The target was a Hedgehog/Intein (Hint) domain-containing protein from Shimia.

Target sequence: MFGWTHPQGFSGEYSGAEPRLHDPVLLGAGAGLVEGTLVATKNGWIPVEDVRIGTRLLTFDGGLQKVKSIVRNEIWSGTGPCPETLWPLLVEAGTIGNGEDLVLMPHQGVLIESDEISDQWGDPFAVIPATSLEILEGVERGEPEGTVEVFLPVFAEDQMVYADHGALLFCQAQWGVSAGIVPRQGASSNYNMLPRFVAEKLLASTFSADDIDYDVA

Starting minibinder sequence: MEEEFENLVENAEMKSLKDVHELFEILKRLYESILAMGLPEEELRKAKKFFYRAAKRGYKKLMAQ

Modelled complex:
């Protein structure tokens, strides 16, 4: 009956917290960039999996910032059906200012700029979950063909990293996170983190006003 | 205030990601000098807006080439 159980990770948590085991919120908005994502250095673009401690990455509001540590997570093993909540998004080149097709986890924080945001909060920049981009033409979500791994370059503070020739992607500084504690989405000290439904309304409003202009970061 | 940030972008030569970093540092120094002026909080929010928009525009200038 309990011939094999994992006492710390199984009995108590498993019985009372099923959504937390596979919930995208457990990964956080800035918990890592999908393998293959190109990130900017002053000398060019490198795959995120090639980033090392001490690498200096170009960030939006911090300039060149030194990577203090690297967190690697295997999000999906490639074995069996991938839960739909983990299906990555494919963002066609040009959709959010990215110069190449970009693969994002659904919870990945993406920086946007909008006059509407500026009018409401006095700051034209906000971070939205990538899943909110599904309302845009050029964004599809689908089951991954194999292993899905993410790499998080960890900085002294939260950072927006230039990625894939134009996107700005959130990388969380992981202060105070411990096993079993889920980082709250939108808990950035430096960024206005928007929930999905607010982000979708802003994006739809921008496209409705497209009769004039669309705002892609 | 906005004009000063935009002039720095307009006058910047953008040939590589190194230039994006160098422009950011110039814009940051301007922003820091504005912070030191002791302006009302609303003016400081405007300065922050102009700084970050200018930084993003410098990057876009590089990508347009």
């Amino acid at each position: 009956m309990f011939g094999w159980t994992h006492p710390q990770g199984f009995s108590g948590e498993y019985s009372g917290a099923e959504p937390r085991l596979h919930d995208p919120v457990l990964l956080g908005a800035g918990a890592g960039l999908v393998e293959g994502t190109l990130v900017a250095t002053k000398n060019g673009w490198i795959p995120v999996e090639d980033v090392r401690i001490g690498t200096r990455l170009l960030t939006f509001d911090g300039g060149l910032q030194k990577v203090k540590s690297i967190v690697r997570n295997e999000i999906w093993s490639g074995t069996g059906p991938c839960p739909e909540t983990l299906w990555p998004l494919l963002v066609e080149a040009g959709t959010i200012g990215n110069g190449e097709d970009l693969v994002l986890m659904p919870h990945q924080g993406v920086l946007i700029e909008s006059d509407e945001i500026s009018d409401q909060w006095g700051d034209p920049f906000a971070v939205i979950p990538a899943t909110s981009l599904e309302i845009l033409e050029g964004v599809e979500r689908g089951e991954p063909e194999g292993t899905v791994e993410v790499f998080l370059p960890v900085f002294a503070e939260d950072q927006m990293v230039y990625a894939d020739h134009g996107a700005l992607l959130f990388c969380q500084a992981q202060w105070g996170v411990s096993a079993g504690i889920v980082p709250r989405q939108g808990a950035s000290s430096n960024y206005n983190m928007l929930p999905r439904f607010v982000a979708e309304k802003l994006l739809a409003s921008t496209f409705s006003a497209d009769d004039i202009d669309y705002d892609v970061a | 205030m906005e004009e000063e940030f935009e002039n720095l972008v307009e006058n910047a030569e953008m040939k590589s990601l190194k230039d994006v970093h160098e422009l950011f540092e110039i814009l940051k120094r301007l922003y820091e000098s504005i912070l030191a002026m002791g302006l009302p909080e609303e003016e400081l929010r405007k300065a922050k807006k102009f700084f970050y928009r200018a930084a993003k525009r410098g990057y876009k200038k590089l990508m347009a080439q």

All structures and outcomes described here came from computed predictions of the interface, and no affinity was measured.

The first variant, with tyrosine in place of the binder's Val20, was predicted to impair binding. Valine had rested against target Leu58 from helix 2, whereas the tyrosine variant could not be placed reliably on the target. The ring may have been too large for this spot.

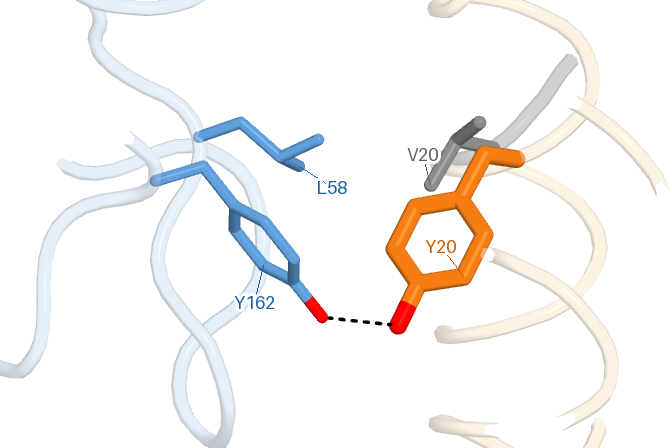
Tyrosine (orange) in place of binder Val20 (gray), with target Leu58 and Tyr162 in blue. Dashes in these pictures mark polar contacts in a single prediction; only those that persist from model to model count as bonds in the text.

Predicted affinity also decreased with tyrosine in place of His21, the next residue on helix 2. Histidine had packed against target Leu64. The variant's binding position was uncertain, leaving no new contacts to explain the loss.

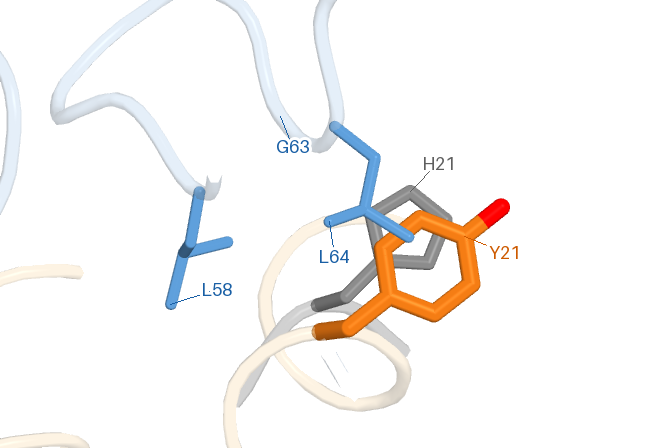
Tyrosine in place of binder His21, with target Leu58, Gly63 and Leu64.

Aspartate in place of Leu17 was predicted to impair binding. This helix 2 leucine had lain against target Ala40, Thr41, Lys42, Gly44 and Trp45. No dependable arrangement emerged with aspartate, whose short, charged side chain was probably a poor substitute for that nonpolar packing.

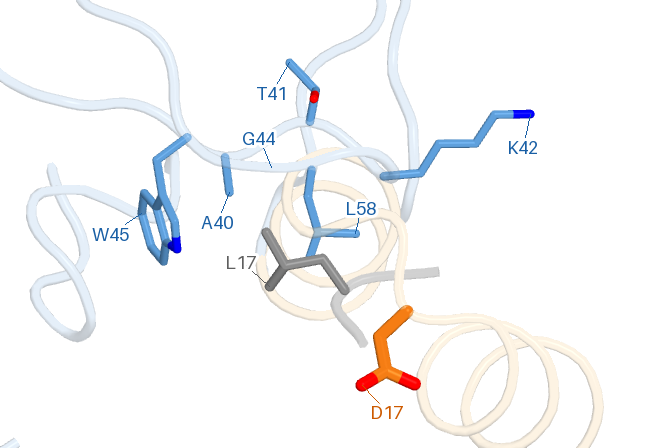
Aspartate in place of binder Leu17, laid onto the earlier design's pose, with target Ala40, Lys42 and Trp45.

Methionine in place of Arg53, on helix 3, left predicted affinity about the same. Methionine kept the packing against target Pro124 and Phe125 but gave up arginine's salt bridges to target Glu113 and Asp115, suggesting that they brought little net benefit. The starting design remained the current lead.

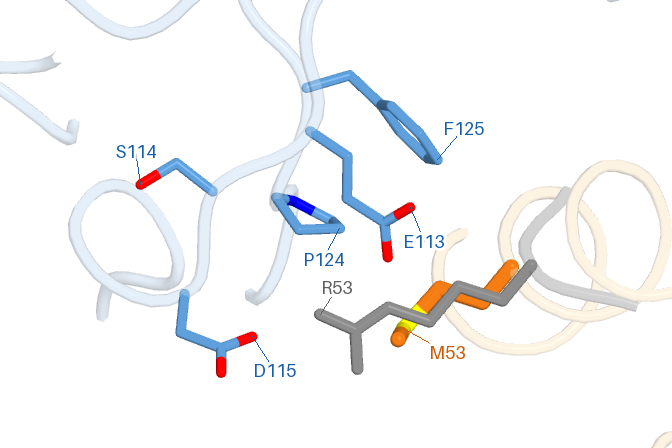
Methionine in place of binder Arg53, with target Glu113, Asp115, Pro124 and Phe125.

With phenylalanine in place of Val20, predicted affinity decreased. As with tyrosine, the modelled complex was too uncertain to show what replaced valine's contact with target Leu58. Phenylalanine lacks tyrosine's hydroxyl, so aromatic bulk was the likely shared problem.

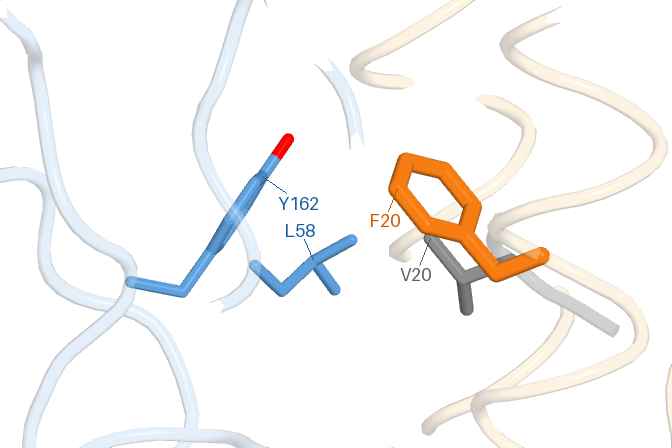
Phenylalanine in place of binder Val20, with target Leu58 and Tyr162.

The next variant combined three helix 3 edits: isoleucine in place of Lys49, glutamine in place of Arg53 and arginine in place of Lys60. Predicted affinity increased greatly, and this became the current lead. Where Lys49 had touched target Pro124, isoleucine packed against target Trp121 and Asp123. Gln53 traded arginine's salt bridges for a hydrogen bond to target Glu113 and stayed against target Pro124 and Phe125. Arg60 reached target Tyr214, whereas lysine had lacked a steady partner. A branched hydrocarbon beside a tryptophan ring plausibly helped, but no single edit could be credited.

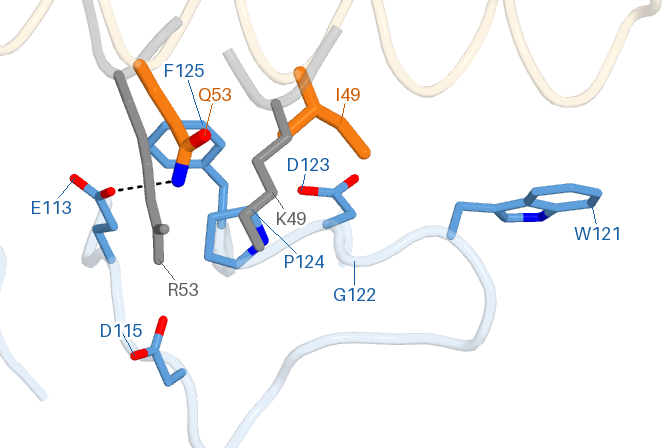
Glutamine in place of binder Arg53 and isoleucine in place of binder Lys49, with target Glu113, Trp121, Asp123, Pro124 and Phe125.

Phenylalanine in place of Tyr59, on helix 3, was predicted to improve binding. Removing the hydroxyl cost hydrogen bonds to the backbone of target His165 and Gly166, yet the ring stayed against target Trp45, Tyr162 and Gly166 and now packed against His165. Binder Met63 also gained contact with target Trp45 and His165, and binder Lys56 with target Leu168. Those hydrogen bonds may not have repaid the cost of taking a hydroxyl out of water. The edit was carried forward.

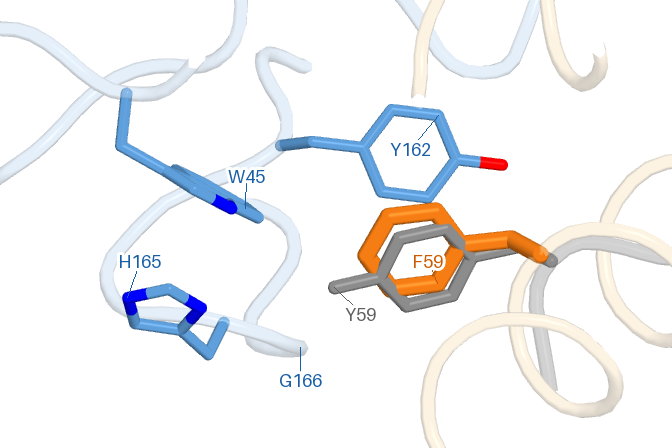
Phenylalanine in place of binder Tyr59, with target Trp45, Tyr162, His165 and Gly166.

With arginine in place of Tyr52, also on helix 3, predicted affinity increased. Arginine preserved tyrosine's packing against target Phe60, Asp61 and Phe125. It added a salt bridge to that aspartate, a hydrogen bond to the backbone of target Asn190 and contact with target Tyr191. Its long stem and positive tip appeared to suit an aromatic patch containing an acid. This variant became the current lead.

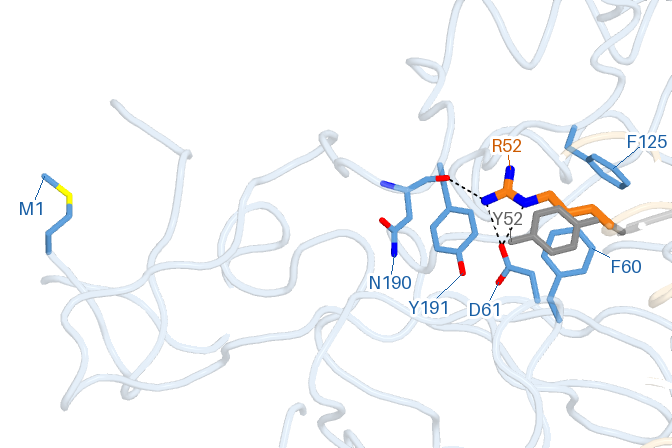
Arginine in place of binder Tyr52, with target Phe60, Asp61, Phe125, Asn190 and Tyr191.

Tyrosine in place of Glu42 made no appreciable difference to predicted affinity. Both side chains leaned on target Trp121 from helix 3. A new hydrogen bond from binder Lys46 to that tryptophan's backbone brought no evident advantage, and the edit was not kept.

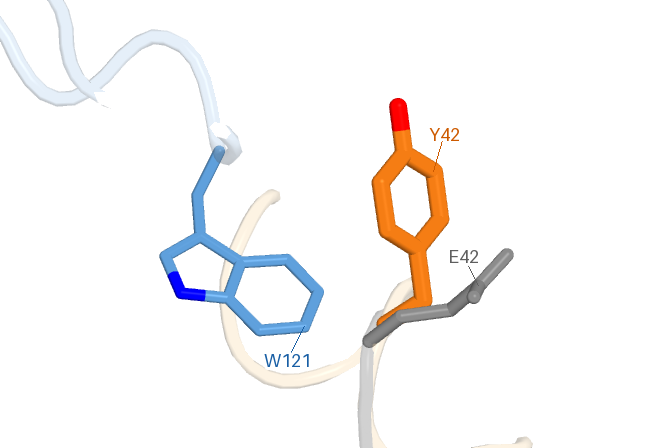
Tyrosine in place of binder Glu42, with target Trp121.

Glutamate in place of Leu17 was predicted to impair binding severely. Leucine's broad packing, which included target Ala40, Trp45 and Leu58, gave way to a glancing touch on target Lys42 and Asn43. The hydrogen bond between the backbones of binder Lys18 and target Lys42 also disappeared. Together with the aspartate variant, this suggested that the patch disfavored negative charge.

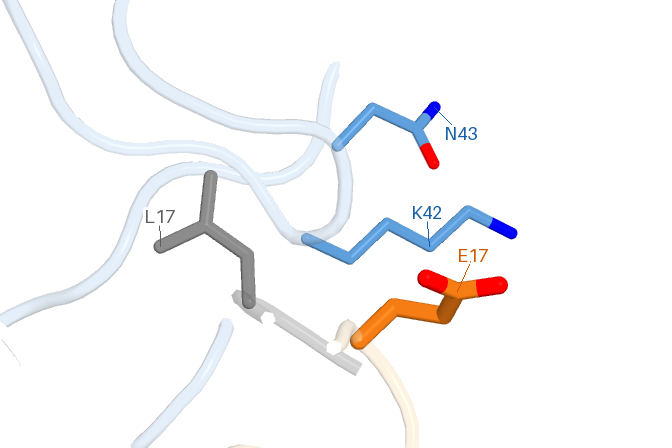
Glutamate in place of binder Leu17, with the old binder laid onto the new pose beside target Lys42 and Asn43.

Another variant carried tryptophan in place of Arg52, glycine in place of Lys56 and tryptophan in place of Arg57, all on helix 3. Predicted affinity decreased sharply. Trp52 still lay against target Phe60, Asp61 and Phe125, but without arginine's salt bridge or hydrogen bond. Gly56 lost lysine's salt bridges to target Glu113 and Asp213 and only grazed the surface. Trp57 found no lasting partner, whereas arginine had touched target Ala217. Lost charge pairing was a plausible cause, though each edit's share was unknown.

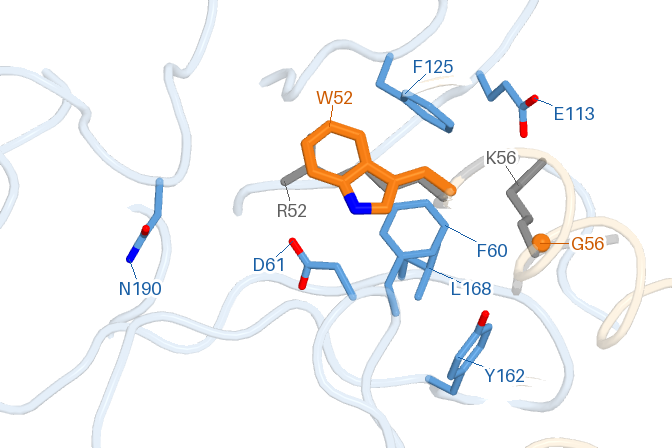
Tryptophan in place of binder Arg52 and glycine in place of binder Lys56, with target Phe60, Asp61, Glu113 and Phe125.

Histidine in place of Phe24, on helix 2, was predicted to impair binding. Phenylalanine had covered the target loop at Asp61, Gly62 and Gly63. Histidine instead met target Phe60, Gly63 and Tyr162, forming a hydrogen bond with the tyrosine. That bond apparently did not compensate for losing a larger, nonpolar ring against the loop.

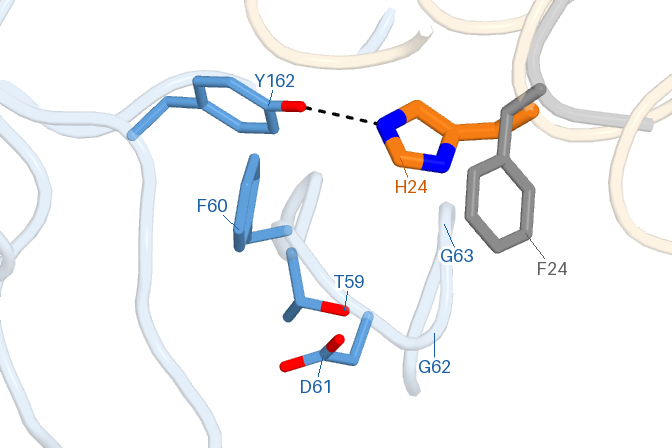
Histidine in place of binder Phe24, with target Phe60, Asp61, Gly62, Gly63 and Tyr162.

Aspartate in place of Arg52 caused a large decrease in predicted affinity. Contact with target Phe60 and Phe125 survived, but the hydrogen bond to target Asn190 was gone, and the salt bridge to target Asp61 became a close approach of like charges. Repulsion probably contributed, even though binder Lys48 now paired with target Asp61.

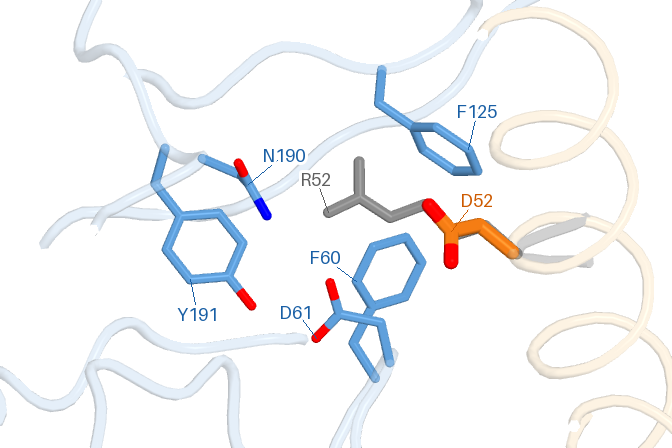
Aspartate in place of binder Arg52, with target Phe60, Asp61, Phe125 and Asn190.

Predicted affinity held roughly steady with leucine in place of Met63, near the end of helix 3. Either nonpolar side chain could rest on target His165, although in the variant binder Phe59 lost touch with target His165 and Gly166. The current lead kept methionine.

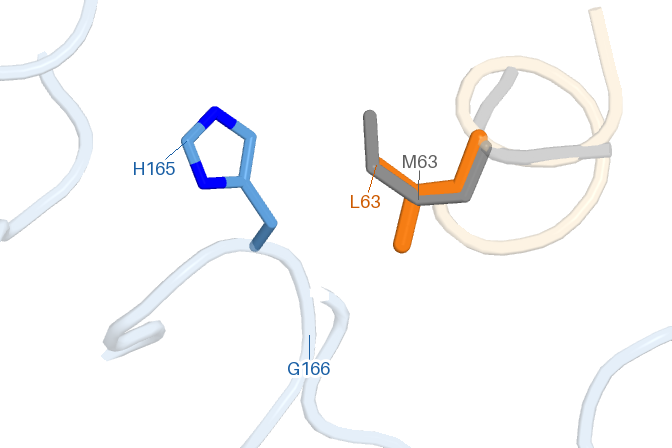
Leucine in place of binder Met63, with target His165 and Gly166.

Histidine in place of Leu17 left predicted binding essentially unchanged. The ring retained most of leucine's packing and formed hydrogen bonds to target Trp45 and the backbone of target Thr41. Unlike the acids, a largely neutral polar group seemed acceptable when it filled the site and found partners. Leucine was retained.

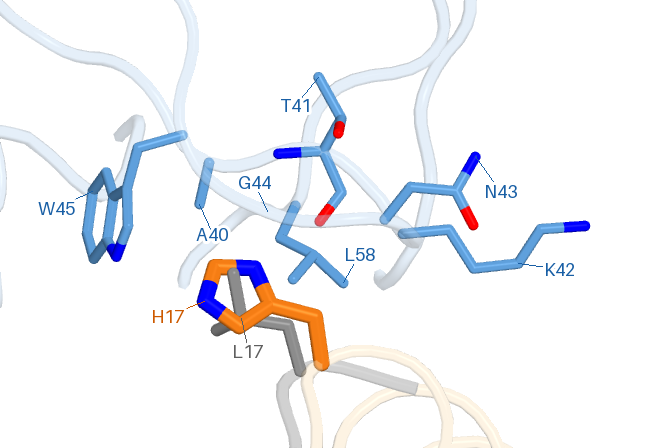
Histidine in place of binder Leu17, with target Ala40, Thr41, Lys42, Trp45 and Leu58.

The best design overall carried Ile49, Arg52, Gln53, Phe59 and Arg60. Its predicted binding was far better than that of the starting design, and its interface was modelled with confidence.

Final sequence: MEEEFENLVENAEMKSLKDVHELFEILKRLYESILAMGLPEEELRKAKIFFRQAAKRGFRKLMAQ

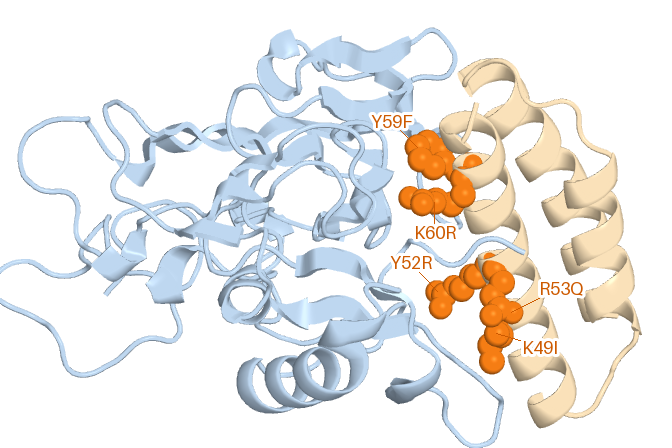
The whole final complex, with the target pale blue, the binder pale orange and side chains that differ from the start as orange spheres.

On the binder's helix 2, the predictions favored keeping the existing packing: Leu17 against the target patch around Trp45, His21 against target Leu64, and Phe24 over the target loop from Asp61 to Gly63, supported by Lys18's backbone hydrogen bond to target Lys42. Position 17 also accepted histidine, and position 20 did best with compact valine.

On helix 3, they favored arginine at 52 beside target Asp61 and phenylalanine at 59 against target Trp45 and Tyr162, each supported by a single edit. Binder Ile49, Gln53 and Arg60 were favored as a set. Binder Lys56, paired with target Glu113 and Asp213, looked worth keeping, although it was never changed alone. The predictions argued against acids at binder positions 17 and 52, aromatic rings at 20, tyrosine at 21, histidine at 24, and replacing the positive side chains at 52, 56 and 57 together.